Refining a minibinder against a WYL domain-containing protein

The target is a WYL domain-containing protein from a marine sediment metagenome, and the sequence used here may be just one domain of it.

Target sequence: MKLYNIASSLILEVASRNDIMDGMHQRRIMELYYDDDEDPGGKGRRWIQMYCYGISKAGNDVVRVYQVGGDTKTIQPGWKLFRVDRMNNLRKLSGTFDESKPLFNPNGDKDMINIHYITQFDN

The site of interest combines strand residues, including Trp47, Gln49, Val68 and Gly69, with neighboring loops, one of which runs from Gly70 to Pro77. The binder is a helical miniprotein of 69 residues.

Starting binder: MSRSEVPHMTEKEAEKFVKSVFKGNSGSPEELKYAKLLYKEYKAGNLTIKQLVYQVLRVRRKLRERRAQ

Structure prediction before any mutation:
């Protein structure tokens, strides 16, 4: 509904560590709104898998994600690095993922100096 | 267009729409390529059928905008 969606977009809550950890432990598909100042055409709703949560070389809390759908300037699904302070209204969707995407690094992330958590797979 | 304006379709209608993208002259070869990638995400449980329809329509719009420039 248009009125509901307008109201929801005005109420922004930055993702917490607990929200991120909970979604990663459960390997849930997530929805969020990402505020991308460097890619204004990429502001909006995104549907993601979260893979690696840590601290970037610039000192920001970040999450390595695979975006399976939603808004972005790129046309295809793909890997992204999100700043946590730009991740808004992060919530779990009903879907889960049991297999990693190609090129997932289970040992870390080249753009992170510290790792808080890496999504675990049993396959 | 608002991102919340996914067409009001039943699940069966949405599946028929997506399958029509695969079966016929659904647009450019590039549109078909991305629809197949998105369909894989749907079959893997990473997207709902409504999200898939939304994304397929978005991809078509973005590709049209790119060609117009």
């Amino acid at each position: 509904m248009k009125l509901y969606n307008i109201a929801s977009s005005l109420i922004l809550e930055v993702a917490s560590r607990n929200d991120i950890m909970d979604g990663m432990h459960q390997r849930r598909i997530m929805e969020l709104y990402y505020d991308d100042d460097e890619d204004p055409g990429g502001k909006g709703r995104r549907w993601i898998q979260m893979y690696c949560y840590g601290i970037s070389k610039a000192g920001n809390d970040v999450v390595r994600v695979y975006q399976v759908g939603g808004d972005t300037k790129t046309i295809q699904p793909g890997w992204k690095l999100f700043r946590v302070d730009r991740m808004n209204n992060l919530r779990k969707l009903s879907g889960t993922f049991d297999e990693s995407k190609p090129l997932f690094n289970p040992n870390g992330d080249k753009d992170m100096i510290n790792i808080h958590y890496i999504t675990q797979f049993d396959n | 267009m608002s991102r919340s304006e996914v067409p009001h379709m039943t699940e069966k209608e949405a599946e028929k729409f997506v399958k029509s993208v695969f079966k016929g002259n659904s647009g450019s070869p590039e549109e078909l390529k991305y629809a197949k990638l998105l369909y894989k995400e749907y079959k893997a449980g990473n997207l709902t059928i409504k999200q898939l329809v939304y994304q397929v329509l978005r991809v078509r719009r973005k590709l049209r905008e790119r060609r117009a420039q």

All structures and changes in binding described here are computed, and none is measured. Each mutant is built on the best design so far, the incumbent, and compared with it. The first incumbent is the starting binder, which has no reliably predicted position on the target.

1. The first mutant combines Gln51→Thr and Leu63→Ile in the binder's third helix. Without a trustworthy pose, neither original residue can be assigned a partner. According to the prediction, the mutant binds worse than the incumbent, and it is dropped. Its placement is also uncertain, so contacts cannot explain the result. Both new side chains branch at the beta carbon, which helices tend to disfavor.

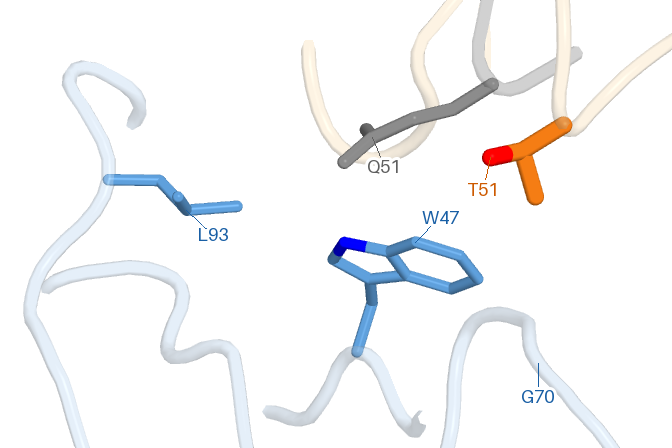
Gln51→Thr near target Trp47, Gly70 and Leu93, with the old side chain in gray, the new one in orange and target residues in blue. Each close-up shows one of several predicted models, with close polar atoms joined by dashes; only those that persist from model to model count as bonds in the text.

2. Arg3→Glu reverses a charge near the binder's amino terminus, where the arginine has no dependable contacts to read. With this swap, the complex is predicted to form about as readily as before, and the incumbent stays. The glutamate finds no lasting partner, which may be why its charge matters little.

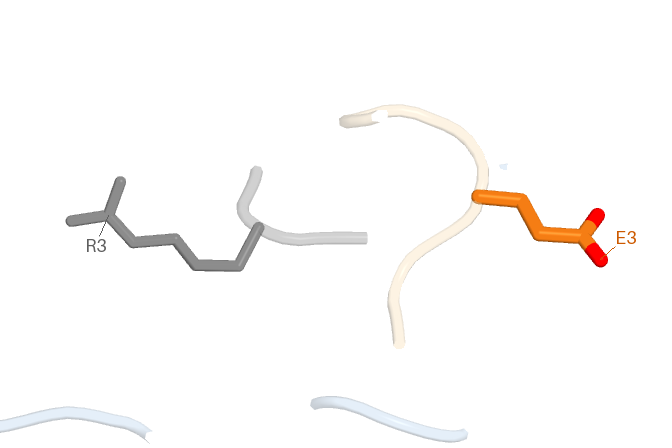
Arg3→Glu, with the old binder laid onto the new pose and no target residue close enough to draw.

3. Leu47→Lys puts a charge in the binder loop preceding the third helix. The leucine's partners are unknown at this stage. The mutant is probably a worse binder and is set aside. It still has no clear pose, so any cost of losing the hydrophobic side chain cannot be traced to a contact.

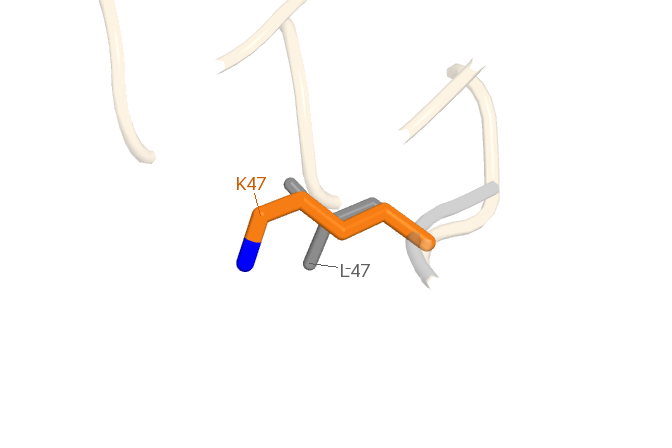
Leu47→Lys, with the old binder laid onto the new pose and no target residue within drawing range.

4. Arg58→His replaces a long, charged side chain on the third helix with a compact ring. The arginine has no established partner. The swap is likely beneficial for binding, and this mutant becomes the incumbent. The binder now has a defined pose, with His58 lying against target Asp71 and hydrogen bonding to the backbone of Thr72. A short polar ring plausibly fits this loop more precisely than a flexible arginine.

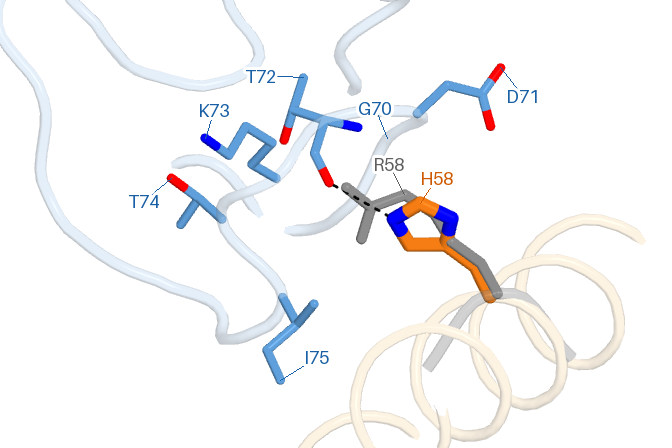
Arg58→His beside the target loop from Gly70 to Ile75, including Asp71 and Thr72.

5. Tyr34→Gln removes a ring from the second helix that rests on target Ile75 and Gln76. Of the two designs, the incumbent is the better predicted binder and is kept. The mutant can no longer be placed with confidence, suggesting that the ring's broad surface helps hold the second helix against the loop.

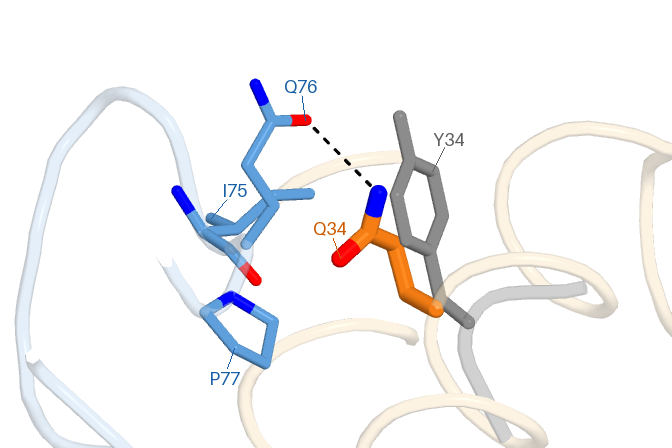
Tyr34→Gln next to target Ile75, Gln76 and Pro77.

6. Arg3→Leu comes together with Tyr54→His. Arg3 has no persistent partner, while Tyr54, on the third helix, presses against target Asp71 and hydrogen bonds to it. The pair is expected to leave the strength of the complex about unchanged, and neither swap is kept. His54 retains a hydrogen bond to Asp71, and both new residues touch target Trp47. One polar ring may substitute for another here, although the two swaps could also offset each other.

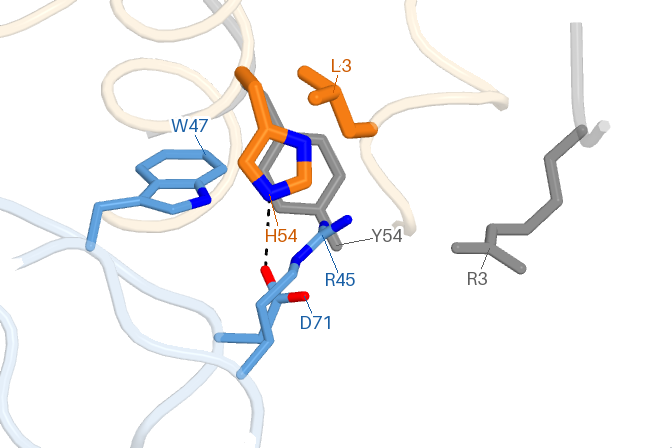
Tyr54→His and Arg3→Leu with target Arg45, Trp47 and Asp71.

7. Leu38→Tyr enlarges a second-helix residue that only grazes target Val68 and Pro77. The prediction has this mutant binding far better, and it takes over as incumbent. Tyr38 nestles against Val68, Gly69, Ile75, Gln76 and Pro77 and hydrogen bonds to the Ile75 backbone. Elsewhere, binder Val6 reaches target Trp47, while binder Lys62 leaves Ile75. The tyrosine appears to fill a largely nonpolar space between strand and loop while offering the backbone a polar partner.

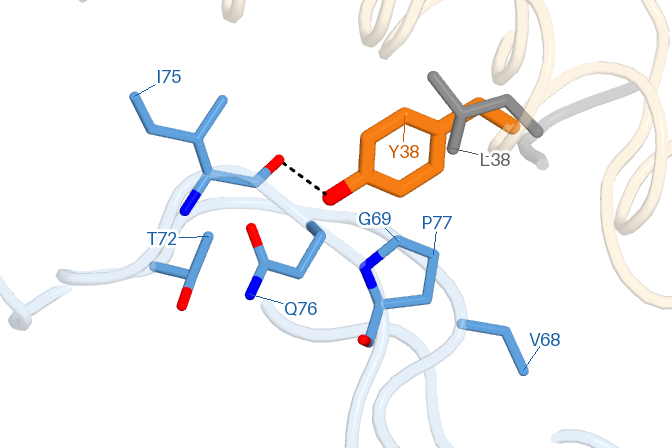
Leu38→Tyr among target Val68, Gly69, Thr72, Ile75, Gln76 and Pro77.

8. Asn46→Asp is paired with Lys62→Ala. Binder Asn46, in a loop, sits against target Ile29 and Val68 and hydrogen bonds to Gln49. Lys62, on the third helix, just brushes target Gly41 and Thr72. After these swaps, the complex is predicted to form far less readily, so the incumbent stands. The pose becomes unreliable. A carboxylate beside hydrophobic residues could be costly, but the loss of the lysine may also contribute.

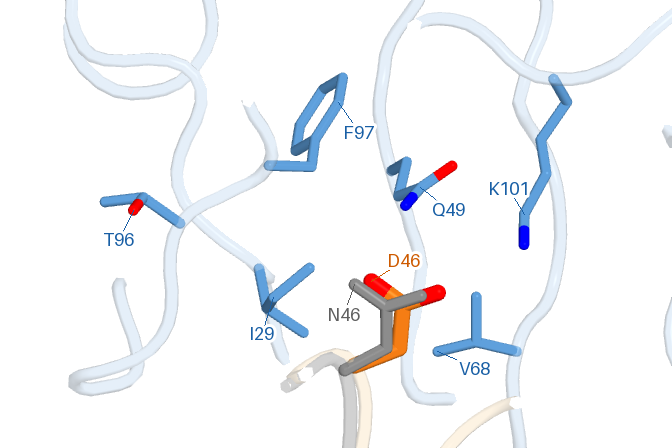
Asn46→Asp, laid onto the earlier design's pose, near target Ile29, Gln49, Val68 and Phe97.

9. Arg3→Glu returns, now with Ser4→Ala. Arg3 still has no stable contact, and Ser4 only skims target Arg45. The change is probably neutral for binding and is not carried forward. Neither new residue settles on the target, consistent with these loop positions contributing little.

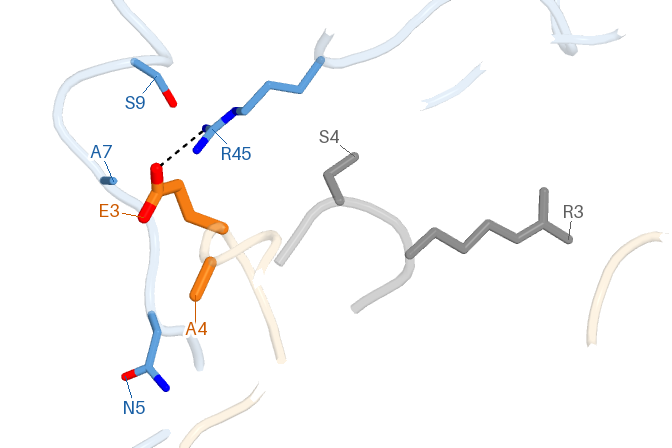
Arg3→Glu and Ser4→Ala, with the old binder laid onto the new pose, near target Asn5, Ala7, Ser9 and Arg45.

10. Tyr38→Gln replaces the ring that spans target Val68, Gly69 and Ile75 to Pro77 and bonds to the Ile75 backbone. The swap is likely very detrimental to binding, and the tyrosine stays. Gln38 makes no sustained contact, and binder Leu37 loses Pro77, although binder Arg66 picks up Ile75. Glutamine can donate hydrogen bonds, but apparently lacks the size and shape for this space.

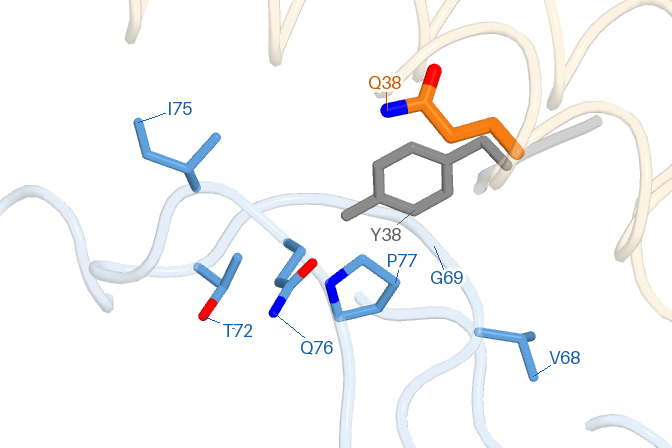
Tyr38→Gln with target Val68, Gly69, Ile75, Gln76 and Pro77.

11. Tyr38→Trp is combined with Gln55→Gly. Tyr38 makes the contacts just described, while Gln55, on the third helix, lies over target Gly69 and Gly70 and hydrogen bonds to the Gly70 backbone. Between this mutant and the incumbent, the prediction favors the incumbent by far, and it remains. Trp38 covers the same residues as tyrosine without the backbone bond, and Gly55 loses its hold on the target. Binder Leu47 gains Gly69, and Leu63 loses Ile75. The missing hydrogen bonds may matter, as may glycine's tendency to loosen helices, but the two swaps cannot be judged separately.

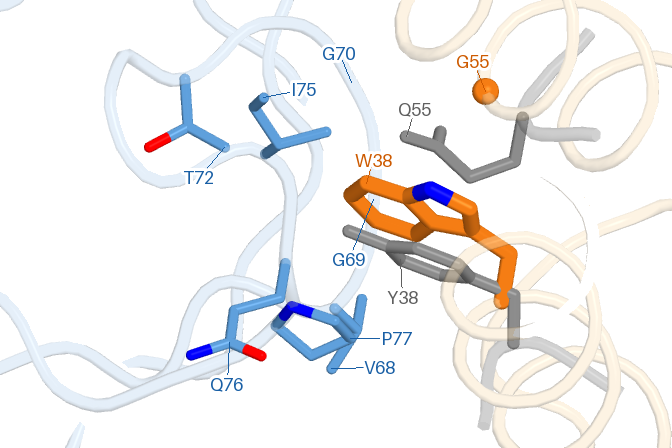
Tyr38→Trp and Gln55→Gly with target Val68, Gly69, Gly70 and Ile75 to Pro77.

12. Gln55→Thr and Val56→Ile alter adjacent third-helix positions. Gln55 covers target Gly69 and Gly70 and bonds to the latter's backbone, whereas Val56 has no regular partner. The pair is expected to strengthen the complex, and both swaps enter the new incumbent. Thr55 keeps the Gly69 contact and the Gly70 bond, while Ile56 stays out of the interface. Binder Tyr38 adds a hydrogen bond to the Gln76 backbone, Tyr54 adds one to the Arg45 backbone, and Leu47 meets Gly69, though Val6 leaves Trp47. The shorter threonine may let the binder sit closer, but an indirect contribution from Ile56 is also possible.

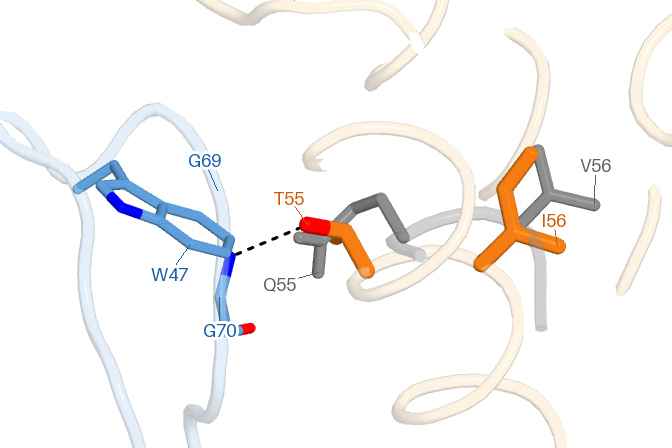
Gln55→Thr and Val56→Ile near target Trp47, Gly69 and Gly70.

13. Tyr38→Arg comes with His58→Asn. Tyr38 bridges strand and loop, bonding to the backbones of target Ile75 and Gln76, and His58 rests on Asp71 and bonds to it and the Thr72 backbone. The mutant is predicted to bind worse and is discarded. Arg38 keeps only the Ile75 bond and the Pro77 contact, and Asn58 only the Asp71 bond. Binder Arg61 gains a salt bridge to Asp71 and Lys62 a bond to the Gly41 backbone, while Tyr54 loses its Arg45 bond and Arg66 leaves Ile75. The new polar links seem not to repay what the rings together provided.

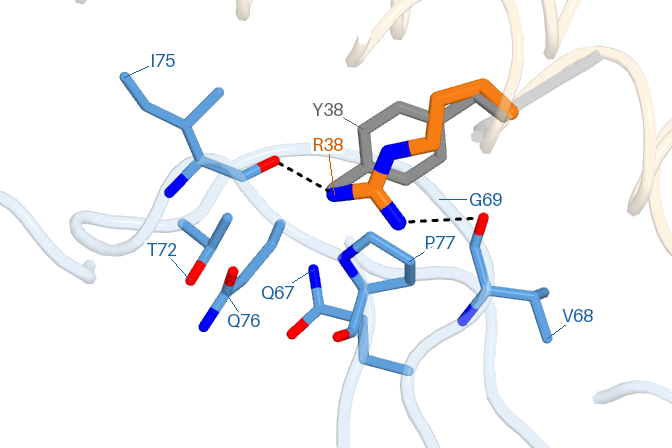
Tyr38→Arg with target Val68, Gly69, Ile75, Gln76 and Pro77.

14. Thr55→Leu exchanges the small polar residue that touches target Gly69 and bonds to the Gly70 backbone for a larger hydrophobic one. In the model, the complex forms far less readily, so threonine is retained. Leu55 contacts Trp47 and Gly69, but the hydrogen bond disappears, and binder Tyr38 loses Val68, Gly69 and Ile75. Since the longer glutamine was accommodated, leucine's branched bulk and lack of a donor are likelier causes than length alone.

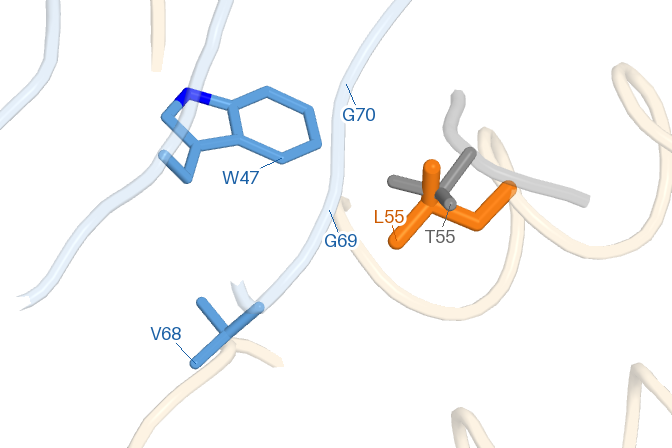
Thr55→Leu against target Trp47, Val68, Gly69 and Gly70.

15. Val53→Ala trims a third-helix residue with no consistent target contact. This is probably a neutral change for binding, and the incumbent continues. Alanine also stays clear of the target, and the binder appears to tolerate the smaller side chain.

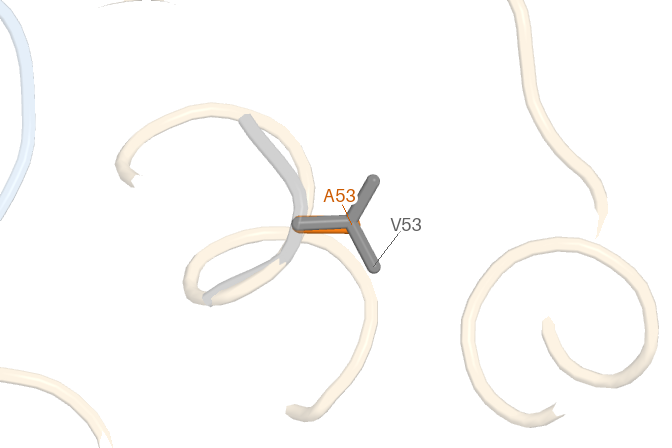
Val53→Ala, with no target residue near enough to be shown.

16. Leu37→Met changes a second-helix residue that leans on target Pro77. The swap is likely neutral for binding and is not adopted. Methionine leans on the same proline, so either nonpolar side chain seems adequate.

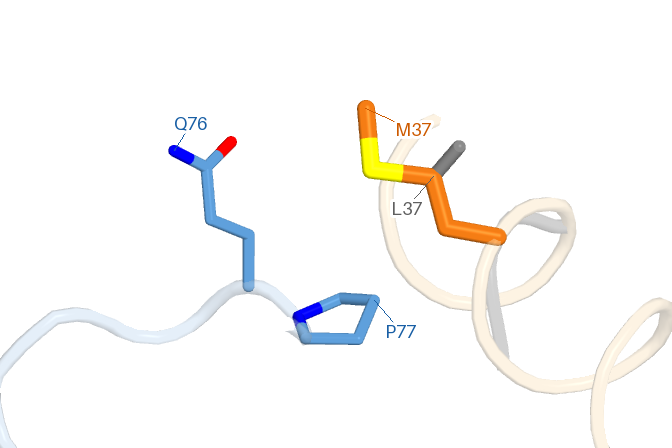
Leu37→Met beside target Gln76 and Pro77.

17. Leu57→Ala shortens a third-helix residue that does not engage the target. Neither design comes out as the better predicted binder, so Leu57 stays. Alanine makes no lasting contact either. Binder Tyr54 loses its bond to the Arg45 backbone, which suggests that this bond is dispensable.

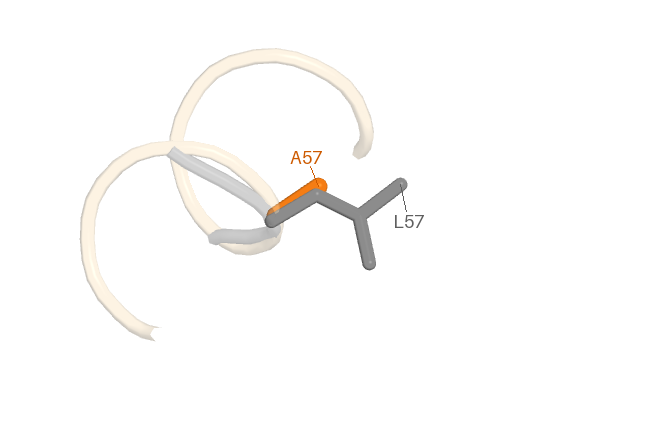
Leu57→Ala, with no target residue close enough to appear.

18. Asn46→Tyr places a ring at the loop position that touches target Ile29 and Val68 and bonds to Gln49. The swap is expected to leave the complex about as strong, and the incumbent holds. Tyr46 keeps Ile29 and Val68 and reaches Phe97, but gives up the Gln49 bond. Binder Arg3 gains a salt bridge to Asp71 and His58 rests on Thr72, while Tyr54 loses its Arg45 bond. Added nonpolar contact may balance the lost hydrogen bonding.

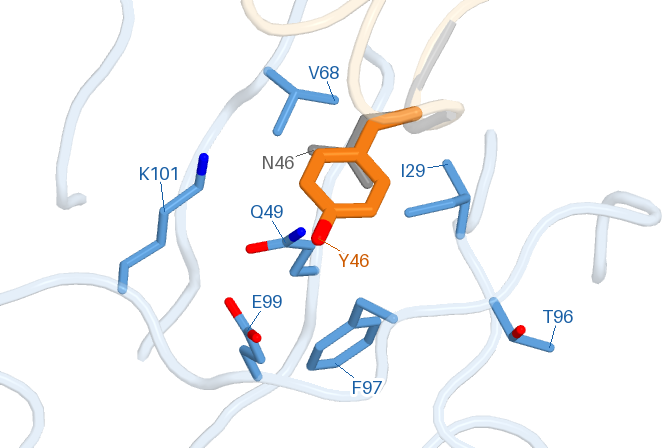
Asn46→Tyr among target Ile29, Gln49, Val68, Phe97 and Lys101.

19. Lys16→Glu, on the first helix, is joined by Asn25→Lys, in a loop. Neither original residue holds on to the target. According to the prediction, the mutant binds about as well as the incumbent, and it is not kept. The new residues also lack steady partners, and binder Tyr54 parts from target Arg45 without evident cost. These charges probably lie too far from the interface to matter.

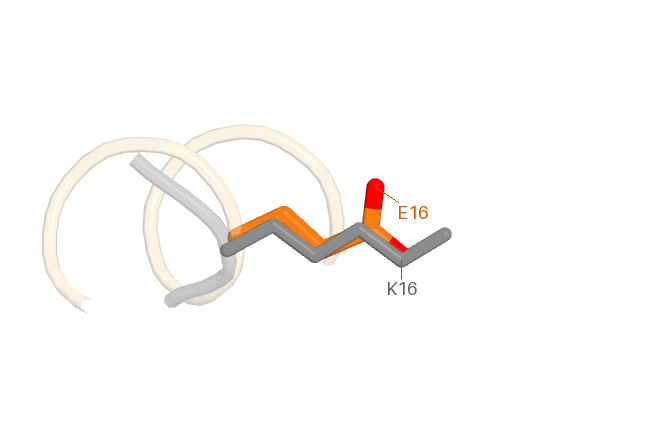
Lys16→Glu, with no target residue close enough to draw.

The best design overall is mutant 12, which carries Leu38→Tyr, Gln55→Thr, Val56→Ile and Arg58→His. It has a confidently modelled interface and is predicted to bind far better than the starting binder.

Final binder: MSRSEVPHMTEKEAEKFVKSVFKGNSGSPEELKYAKLYYKEYKAGNLTIKQLVYTILHVRRKLRERRAQ

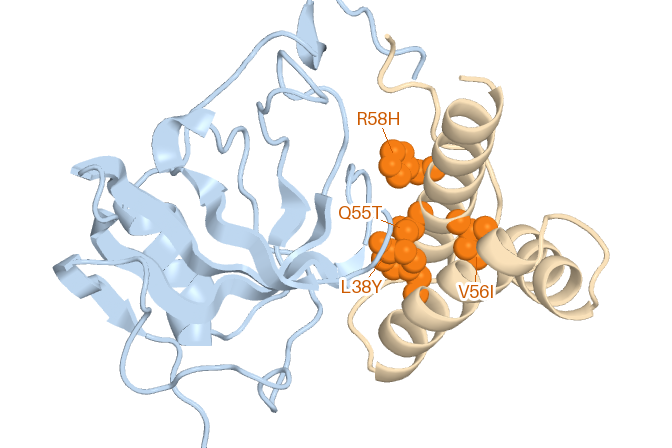
The final complex, with the target in pale blue, the binder in pale orange and the side chains that differ from the start as orange spheres.

For this target, the predictions favor a binder whose second and third helices grip the stretch from Val68 to Pro77, combining close packing with hydrogen bonds to exposed backbone. Binder position 38 is best served by tyrosine, whose ring spans strand and loop while its hydroxyl can bond to the backbone. Position 55 favors a polar side chain that bonds to target Gly70, with threonine in the best design, and position 58 favors histidine over arginine beside Asp71 and Thr72. Supporting these are a ring at 34 on Ile75 and Gln76, leucine or methionine at 37 on Pro77, and a polar ring at 54 by Asp71. At 46, neutral asparagine or tyrosine suits Ile29 and Val68. Binder Leu47 and Gln51 touch target Trp47, and Val59, Lys62 and Arg66 surround Ile75. Salt bridges, not tested in isolation, join binder Glu41 to target Lys101 and binder Lys62 to target Glu38.

The predictions argue against glutamine at binder positions 34 or 38, leucine at 38 or 55, and lysine at 47. Aspartate at 46, glycine at 55 and tryptophan or arginine at 38 also call for caution, although each appears only alongside another swap. The changes tried at positions 3, 4, 16, 25, 53 and 57, which have little or no steady contact with the target, offer no predicted gain.